Mutations in a nanobody designed against MobA

The target is molybdopterin-guanine dinucleotide biosynthesis protein MobA from Anaerolinea sp.

Target sequence: MTAQRPETAVTFNEWLERLAALLPGDSPNAATPREQAAILDLARVAAHTSERIAAPISAFLVGVAYASLPPDKRAEQIGELVRTLEQESLA

Starting nanobody, numbered sequentially along the chain: QVQLQESGGGLVQAGGSLRLSCAASGSIRNIFETGWYRQAPGKEREFVAAIFFNGITDYADSVKGRFTISRDNAKNTVYLQMNSLKPEDTAVYYCAVSKSARDDPDYWGQGTQVTVSS

Predicted structure:
Amino acid sequence: MTAQRPETAVTFNEWLERLAALLPGDSPNAATPREQAAILDLARVAAHTSERIAAPISAFLVGVAYASLPPDKRAEQIGELVRTLEQESLA
Amino acid sequence: QVQLQESGGGLVQAGGSLRLSCAASGSIRNIFETGWYRQAPGKEREFVAAIFFNGITDYADSVKGRFTISRDNAKNTVYLQMNSLKPEDTAVYYCAVSKSARDDPDYWGQGTQVTVSS
């Protein structure tokens, strides 16, 4: 008998589609691949520097702070924040 | 301070396949994104595909389903598998690396020619 990871009910993409459909139907609710990568980079730094729960809270705070920016600008700003946080951790 | 070396270009008949390689060396810690771009004669350089540090990928609409980007971290090499090639894919292909989430790459390779004959 092969050990199996618990089966998820939906795929990552299906989950994001379902979630987006329940939110207000404007484009700020969609994350581009670059935005997804940037926010996951932030989550990594938050969890490694602090506690795992810092990751989702940091992502929320940043999402609110940059909500009015276009997607490419939002990704860029998140990236700059990550660079700052990493430099402070190395100090 | 990142050096990029592309390889794998050449001449191929339409419908054929090629695999491009981009080997990175130098200050390669903390690469955020490695991407492929292409430039055909008389046209502007255009985005083809990217792979991000966490494995997320992105593709231009014109290549989705035909091209696959992948990475071998042990070799610090990114690949572009190009299938079902069309004459419109003829271009110089450039590898590029970004160290931040900006959409302007920081480092570029010298390019490799891909020519697809009909």

All structures and binding effects here are computed predictions, and experiments might show something different.

The first design combines Phe53→Met and Asp58→Tyr in the nanobody's CDR2 with Asp103→Tyr in CDR3, and its predicted interaction with the target suffers. Neither it nor the starting nanobody can be placed reliably on MobA, so there are no contacts to explain the loss. The starting nanobody remains the parent sequence, the one on which the next mutations are made.

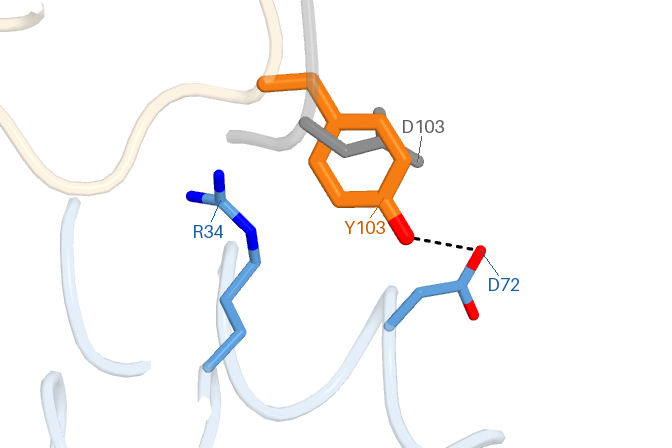
Asp103→Tyr with target Arg34 and Asp72, showing the old side chain in gray, the new one in orange and target residues in blue. Each close-up shows one of several predicted models, with close polar atoms joined by dashes; some don't hold up in repeat predictions, and the text doesn't count them.

With Ser100→Tyr in CDR3, the modelled complex seems more tightly bound. A defined binding mode now emerges, in which the tyrosine lies against Gly79, Val82, Arg83 and Glu86 of a target helix and hydrogen-bonds to Glu86. Glycine leaves a shallow hollow on a helix surface, and an aromatic ring can probably cover it where serine is too short. Tyr100 joins the parent sequence.

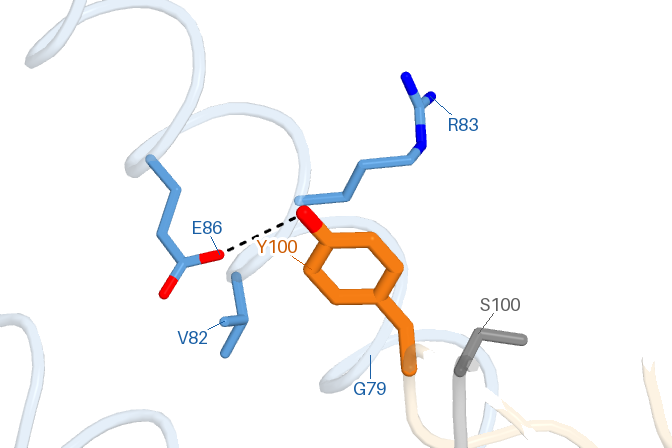
Ser100→Tyr with target Gly79, Val82, Arg83 and Glu86.

A design carrying Phe32→Tyr in CDR1, Asn54→Gly in CDR2 and Ser98→Thr in CDR3 is predicted to perform far worse than the parent sequence. In the parent, Phe32 rests against target Arg34, Ala37, Ala38 and Asp41, Asn54 touches target Ala37 and Leu40, and Ser98 makes no lasting contact. The variant has no dependable placement. A crowded hydroxyl at 32 or the missing side chain at 54 could be responsible, but the three effects cannot be separated.

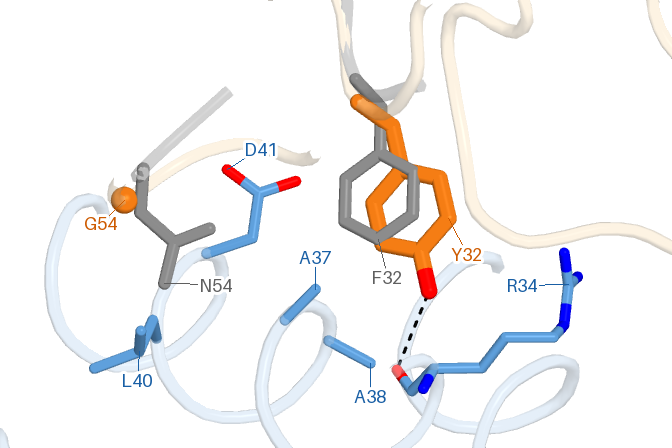
Phe32→Tyr and Asn54→Gly with target Arg34, Ala37, Ala38, Leu40 and Asp41.

The Phe52→Ser design, altered in CDR2, falls far below the parent sequence in predicted binding. The phenyl ring covers target Pro33, Arg34 and Ala37, and with serine the nanobody no longer settles into a clear orientation. Proline, alanine and the aliphatic part of arginine offer a nonpolar surface that a small hydroxyl side chain presumably cannot cover.

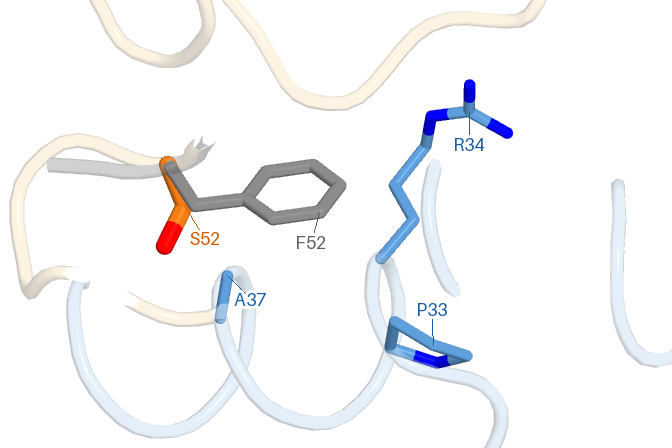
Phe52→Ser, overlaid on the parent's pose, with target Pro33, Arg34 and Ala37.

Phe32→Val in CDR1 sends predicted affinity sharply down. The parent's ring spans target Arg34, Ala37, Ala38 and Asp41, whereas the valine design cannot be positioned with any certainty. Valine is still hydrophobic but is short and branched near the backbone, so reach and shape seem to matter here.

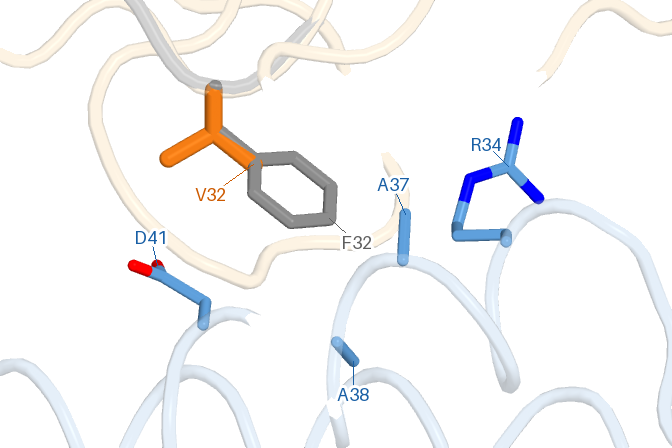
Phe32→Val, overlaid on the parent's pose, with target Arg34, Ala37, Ala38 and Asp41.

When Asp103→Leu in CDR3 is set against the parent sequence, its computed binding is about the same. The aspartate sits close to the like charges of target Asp72 and Glu76. Leucine removes that apparent repulsion and makes contact with target Asp72, Lys73 and Glu76, but such a charged surface may offer a hydrophobic side chain little in return. The parent keeps Asp103.

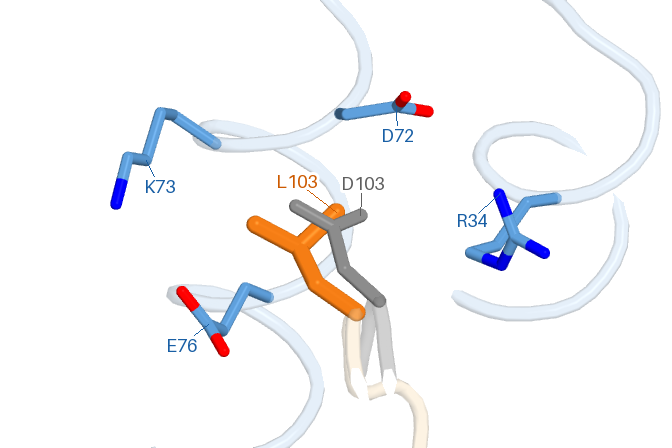
Asp103→Leu with target Arg34, Asp72, Lys73 and Glu76.

The next design brings together Asn54→Leu and Ile56→Leu in CDR2 and Ala101→Lys in CDR3, and the predicted interaction suffers badly. In the parent, Asn54 meets target Ala37 and Leu40, Ile56 meets target Pro33 and Gln36, and Ala101 sits against target Ala38. No reliable arrangement survives the mutations. A long, charged lysine may not fit where a methyl group did, though this design alone cannot assign the blame.

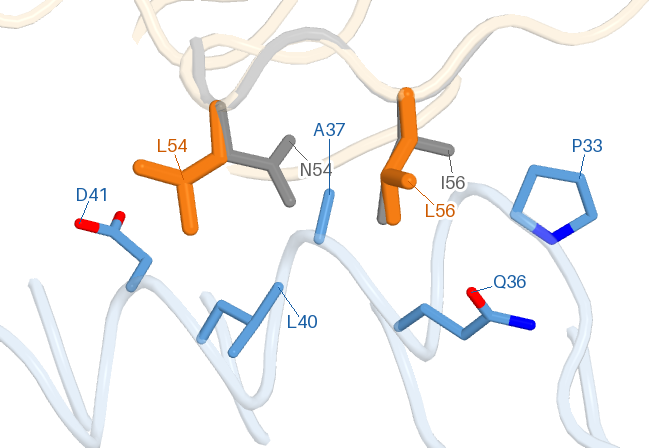
Ile56→Leu and Asn54→Leu, overlaid on the parent's pose, with target Pro33, Gln36, Ala37, Leu40 and Asp41.

With Asn30→Arg in CDR1, the complex is predicted to be more tightly bound. Asparagine has no consistent partner, while arginine reaches target Asp41 and Glu86, forms salt bridges with both and lies along Glu86. Linking acidic residues on two helical stretches apparently outweighs both the nearby positive charge of target Arg44 and the loss of binder Asn54's contact with target Ala37. Arg30 is carried forward alongside Tyr100.

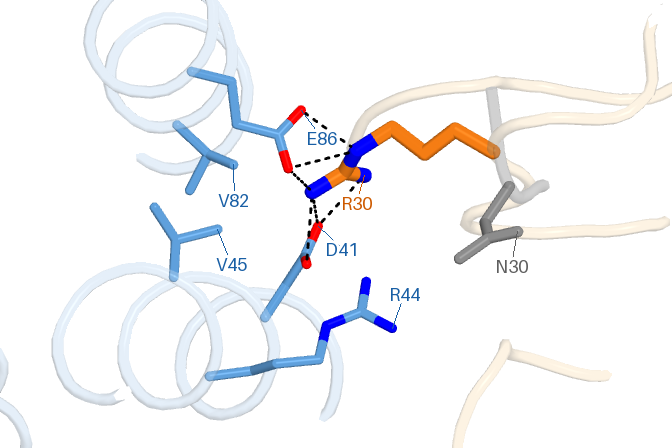
Asn30→Arg with target Asp41, Arg44, Val45, Val82 and Glu86.

The design with Thr57→Ile in CDR2 and Tyr100→Arg and Asp103→Trp in CDR3 is expected to perform far worse than the parent sequence. Position 57 only grazes target Pro33 either way. Arg100 gives up the tyrosine's packing and hydrogen bond for a salt bridge to target Glu80, close to the positive target Arg83. Trp103 leans on target Asp72 but lacks the salt bridge that Asp103 makes to target Lys73 in this parent. Binder Phe32 also loses target Asp41, and new contacts from binder Asn54, Ala101 and Arg102 do not compensate. Losing the tyrosine is a plausible cause, but it is not isolated here.

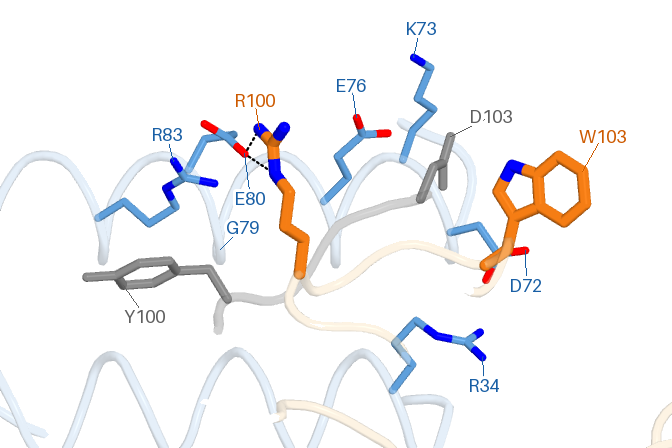
Tyr100→Arg and Asp103→Trp with target Arg34, Asp72, Lys73, Glu76, Gly79, Glu80 and Arg83.

Phe52→Ile in CDR2 fares far worse than the parent sequence in the prediction. Isoleucine still touches target Arg34 and Ala37 but misses Pro33, which also loses contact with binder Asp58. In CDR3, a salt bridge from Arg102 to target Glu80 appears, and the one from Asp103 to target Lys73 disappears. Taken with the serine result, this suggests that position 52 needs the breadth of a ring as well as hydrophobicity.

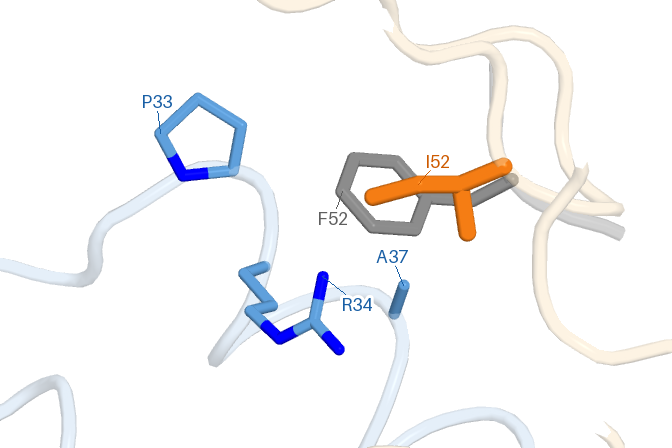
Phe52→Ile with target Pro33, Arg34 and Ala37.

Asp103→Gly in CDR3 leaves predicted affinity essentially flat. Glycine only brushes target Glu76, shedding both the repulsion from target Asp72 and Glu76 and the salt bridge to Lys73. These may cancel or, as leucine also suggests, the position may simply contribute little. The parent sequence is unchanged.

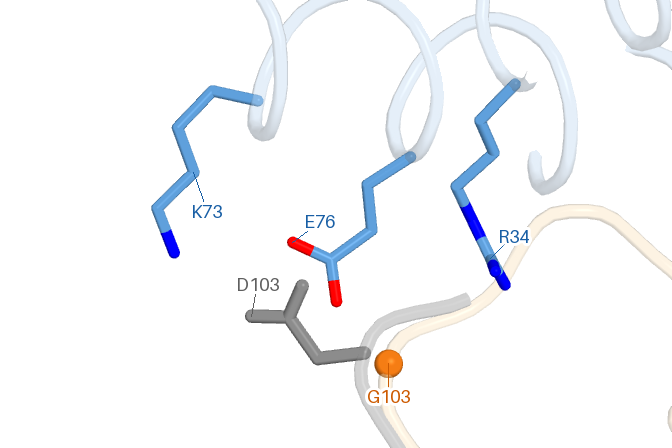
Asp103→Gly with target Arg34, Lys73 and Glu76.

Phe53→His in CDR2, together with Lys99→Leu and Arg102→Lys in CDR3, gives computed binding superior to that of the parent sequence. Histidine keeps the phenylalanine's contacts with target Ala37, Leu40 and Asp41, drops the one with Arg44 and adds a hydrogen bond to the Ala37 backbone. Position 99 has no persistent contact before or after. Lys102 retains a backbone hydrogen bond to target Arg34 without the arginine's close approach to target Arg83.

Elsewhere, binder Asn54 and Ala101 regain target Ala37 and Ala38 respectively, while binder Asp103 loses its salt bridge to target Lys73. The added hydrogen bond and the reduced repulsion could both help, but no single mutation can be credited. All three enter the parent sequence.

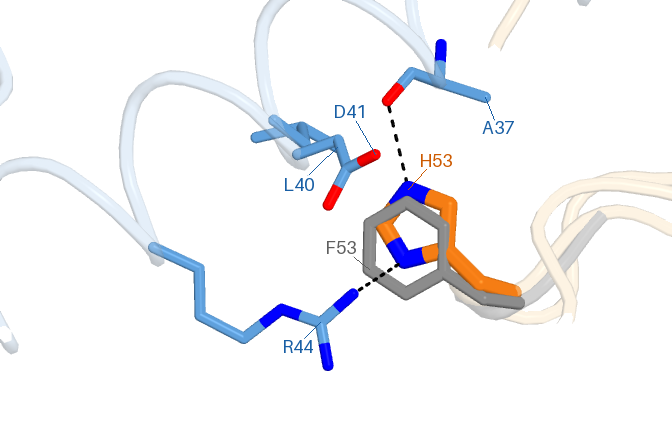
Phe53→His with target Ala37, Leu40, Asp41 and Arg44.

When Tyr100→Arg is made alone in CDR3, the predicted interaction suffers severely. Of the tyrosine's contacts with target Gly79, Val82, Arg83 and Glu86, only Arg83 remains, now as a pairing of positive charges, and the hydrogen bond to Glu86 is gone. Binder Arg30 trades packing against target Glu86 for Arg44, and binder Ala101 leaves target Ala38. This supports the idea that the same mutation hurt the earlier triple design.

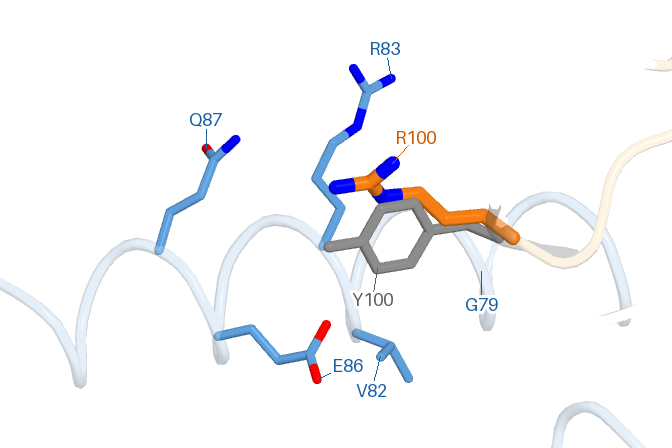
Tyr100→Arg with target Gly79, Val82, Arg83, Glu86 and Gln87.

With Ala101→Thr in CDR3, the modelled complex seems far more loosely bound. Alanine tucks against target Ala38, and the threonine design has no well-defined position on the target. The space is probably too tight for a branched, partly polar side chain, which would also fit the loss in the design containing Lys101.

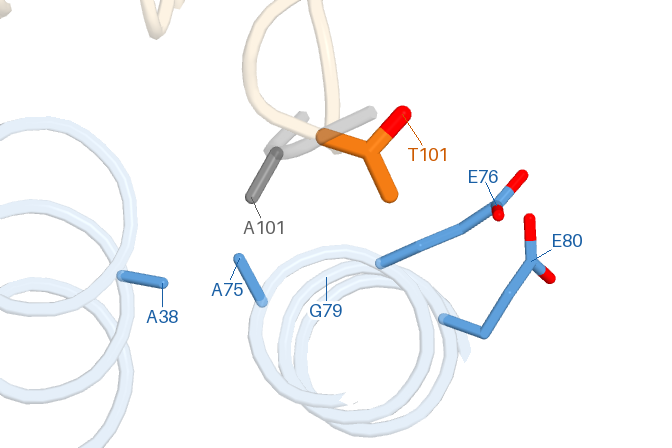
Ala101→Thr, overlaid on the parent's pose, with target Ala38, Ala75, Glu76, Gly79 and Glu80.

The Glu33→Gln design, changed in CDR1, is predicted to perform worse than the parent sequence. Glutamate forms a salt bridge with target Arg34, which glutamine hardly touches. Binder Tyr100 also loses target Gly79, and binder Ala101 loses target Ala38. Because the two side chains are nearly the same size, the negative charge is probably what matters.

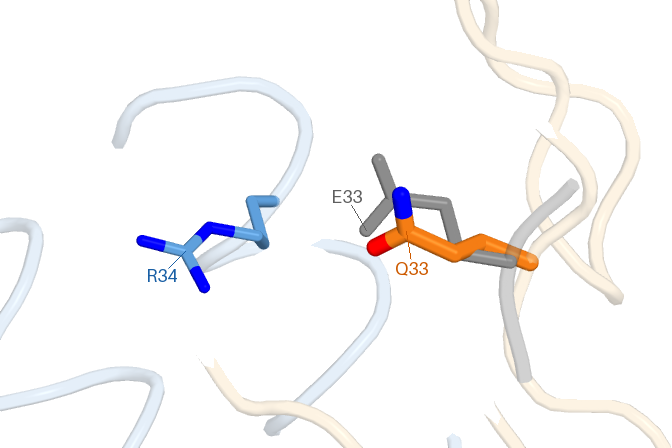
Glu33→Gln with target Arg34.

Ile56→Leu in CDR2 comes out on par with the parent sequence in predicted binding. Leucine keeps the contact with target Gln36 and gives up Pro33 at no evident cost, and the parent retains isoleucine. This tolerance points to Asn54→Leu or Ala101→Lys as the trouble in the earlier design that included Leu56, although the parent has changed since then.

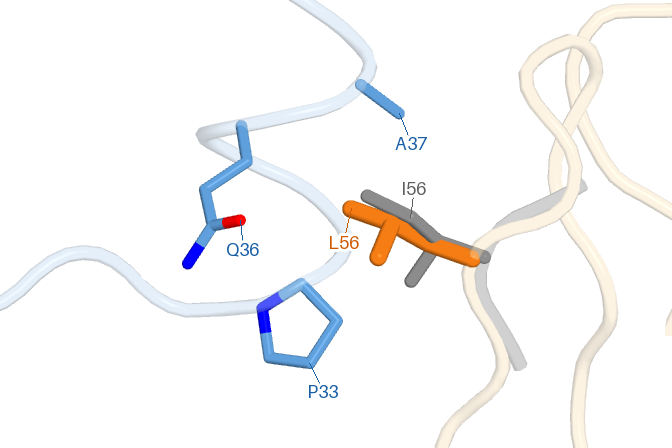
Ile56→Leu with target Pro33, Gln36 and Ala37.

Phe32→Val in CDR1, now made in the current parent sequence, brings predicted affinity down. Valine reaches target Asp41 but not Arg34, Ala37 or Ala38. Binder Arg30 also stops lying against target Glu86, and binder Asn54 loses target Ala37. The drop is smaller than before and the binding mode stays defined, perhaps because the interactions acquired in between hold the nanobody in place. Phe32 is retained.

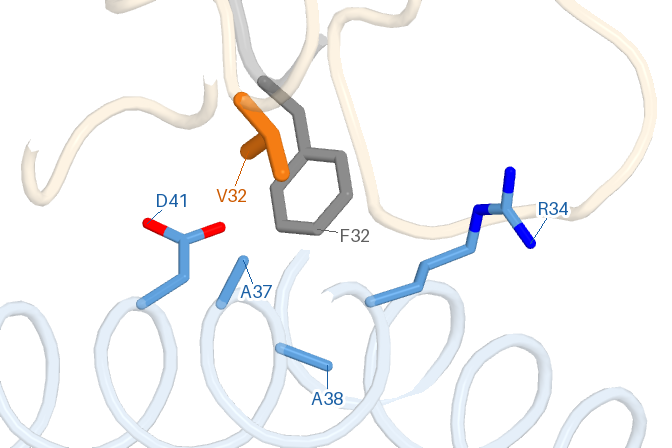
Phe32→Val with target Arg34, Ala37, Ala38 and Asp41.

The best design overall carries Asn30→Arg, Phe53→His, Lys99→Leu, Ser100→Tyr and Arg102→Lys. It is predicted to bind far better than the starting nanobody, with moderate confidence in the modelled interface.

Final sequence: QVQLQESGGGLVQAGGSLRLSCAASGSIRRIFETGWYRQAPGKEREFVAAIFHNGITDYADSVKGRFTISRDNAKNTVYLQMNSLKPEDTAVYYCAVSLYAKDDPDYWGQGTQVTVSS

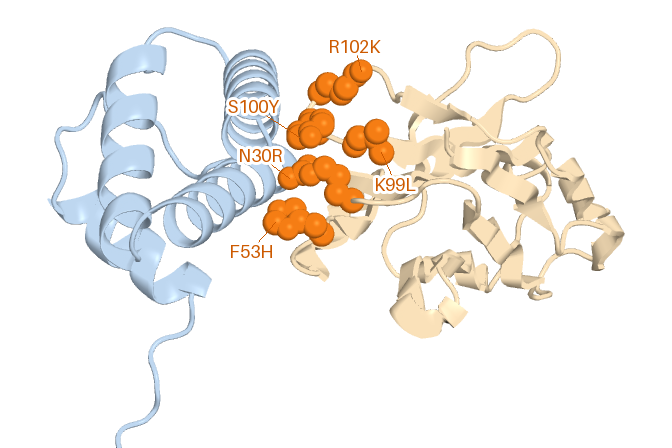
The whole final complex, with the target in pale blue, the nanobody in pale orange and side chains that differ from the start as orange spheres.

For this face of MobA, the predictions favor aromatic rings laid over the small residues of its helices. Binder Phe32 and Phe52 cover the stretch around target Pro33, Ala37 and Ala38, and binder Tyr100 covers target Gly79 and Val82 while hydrogen-bonding to Glu86. Beside the tyrosine, position 101 appears to need something as small as alanine.

Around this core they favor matched charges, with binder Arg30 between target Asp41 and Glu86 and binder Glu33 against target Arg34. The nanobody's His53, which offers both a ring and a hydrogen bond, and its Lys102 are favored as part of a set with Leu99. Binder position 56 accepts leucine, and 103 accepts leucine or glycine, without predicted gain.

The changes to avoid in the binder, by these predictions, are smaller side chains in place of the rings at 32 and 52, even hydrophobic ones, added bulk at 101, loss of the negative charge at 33, and an arginine at 100 facing the target's Arg83.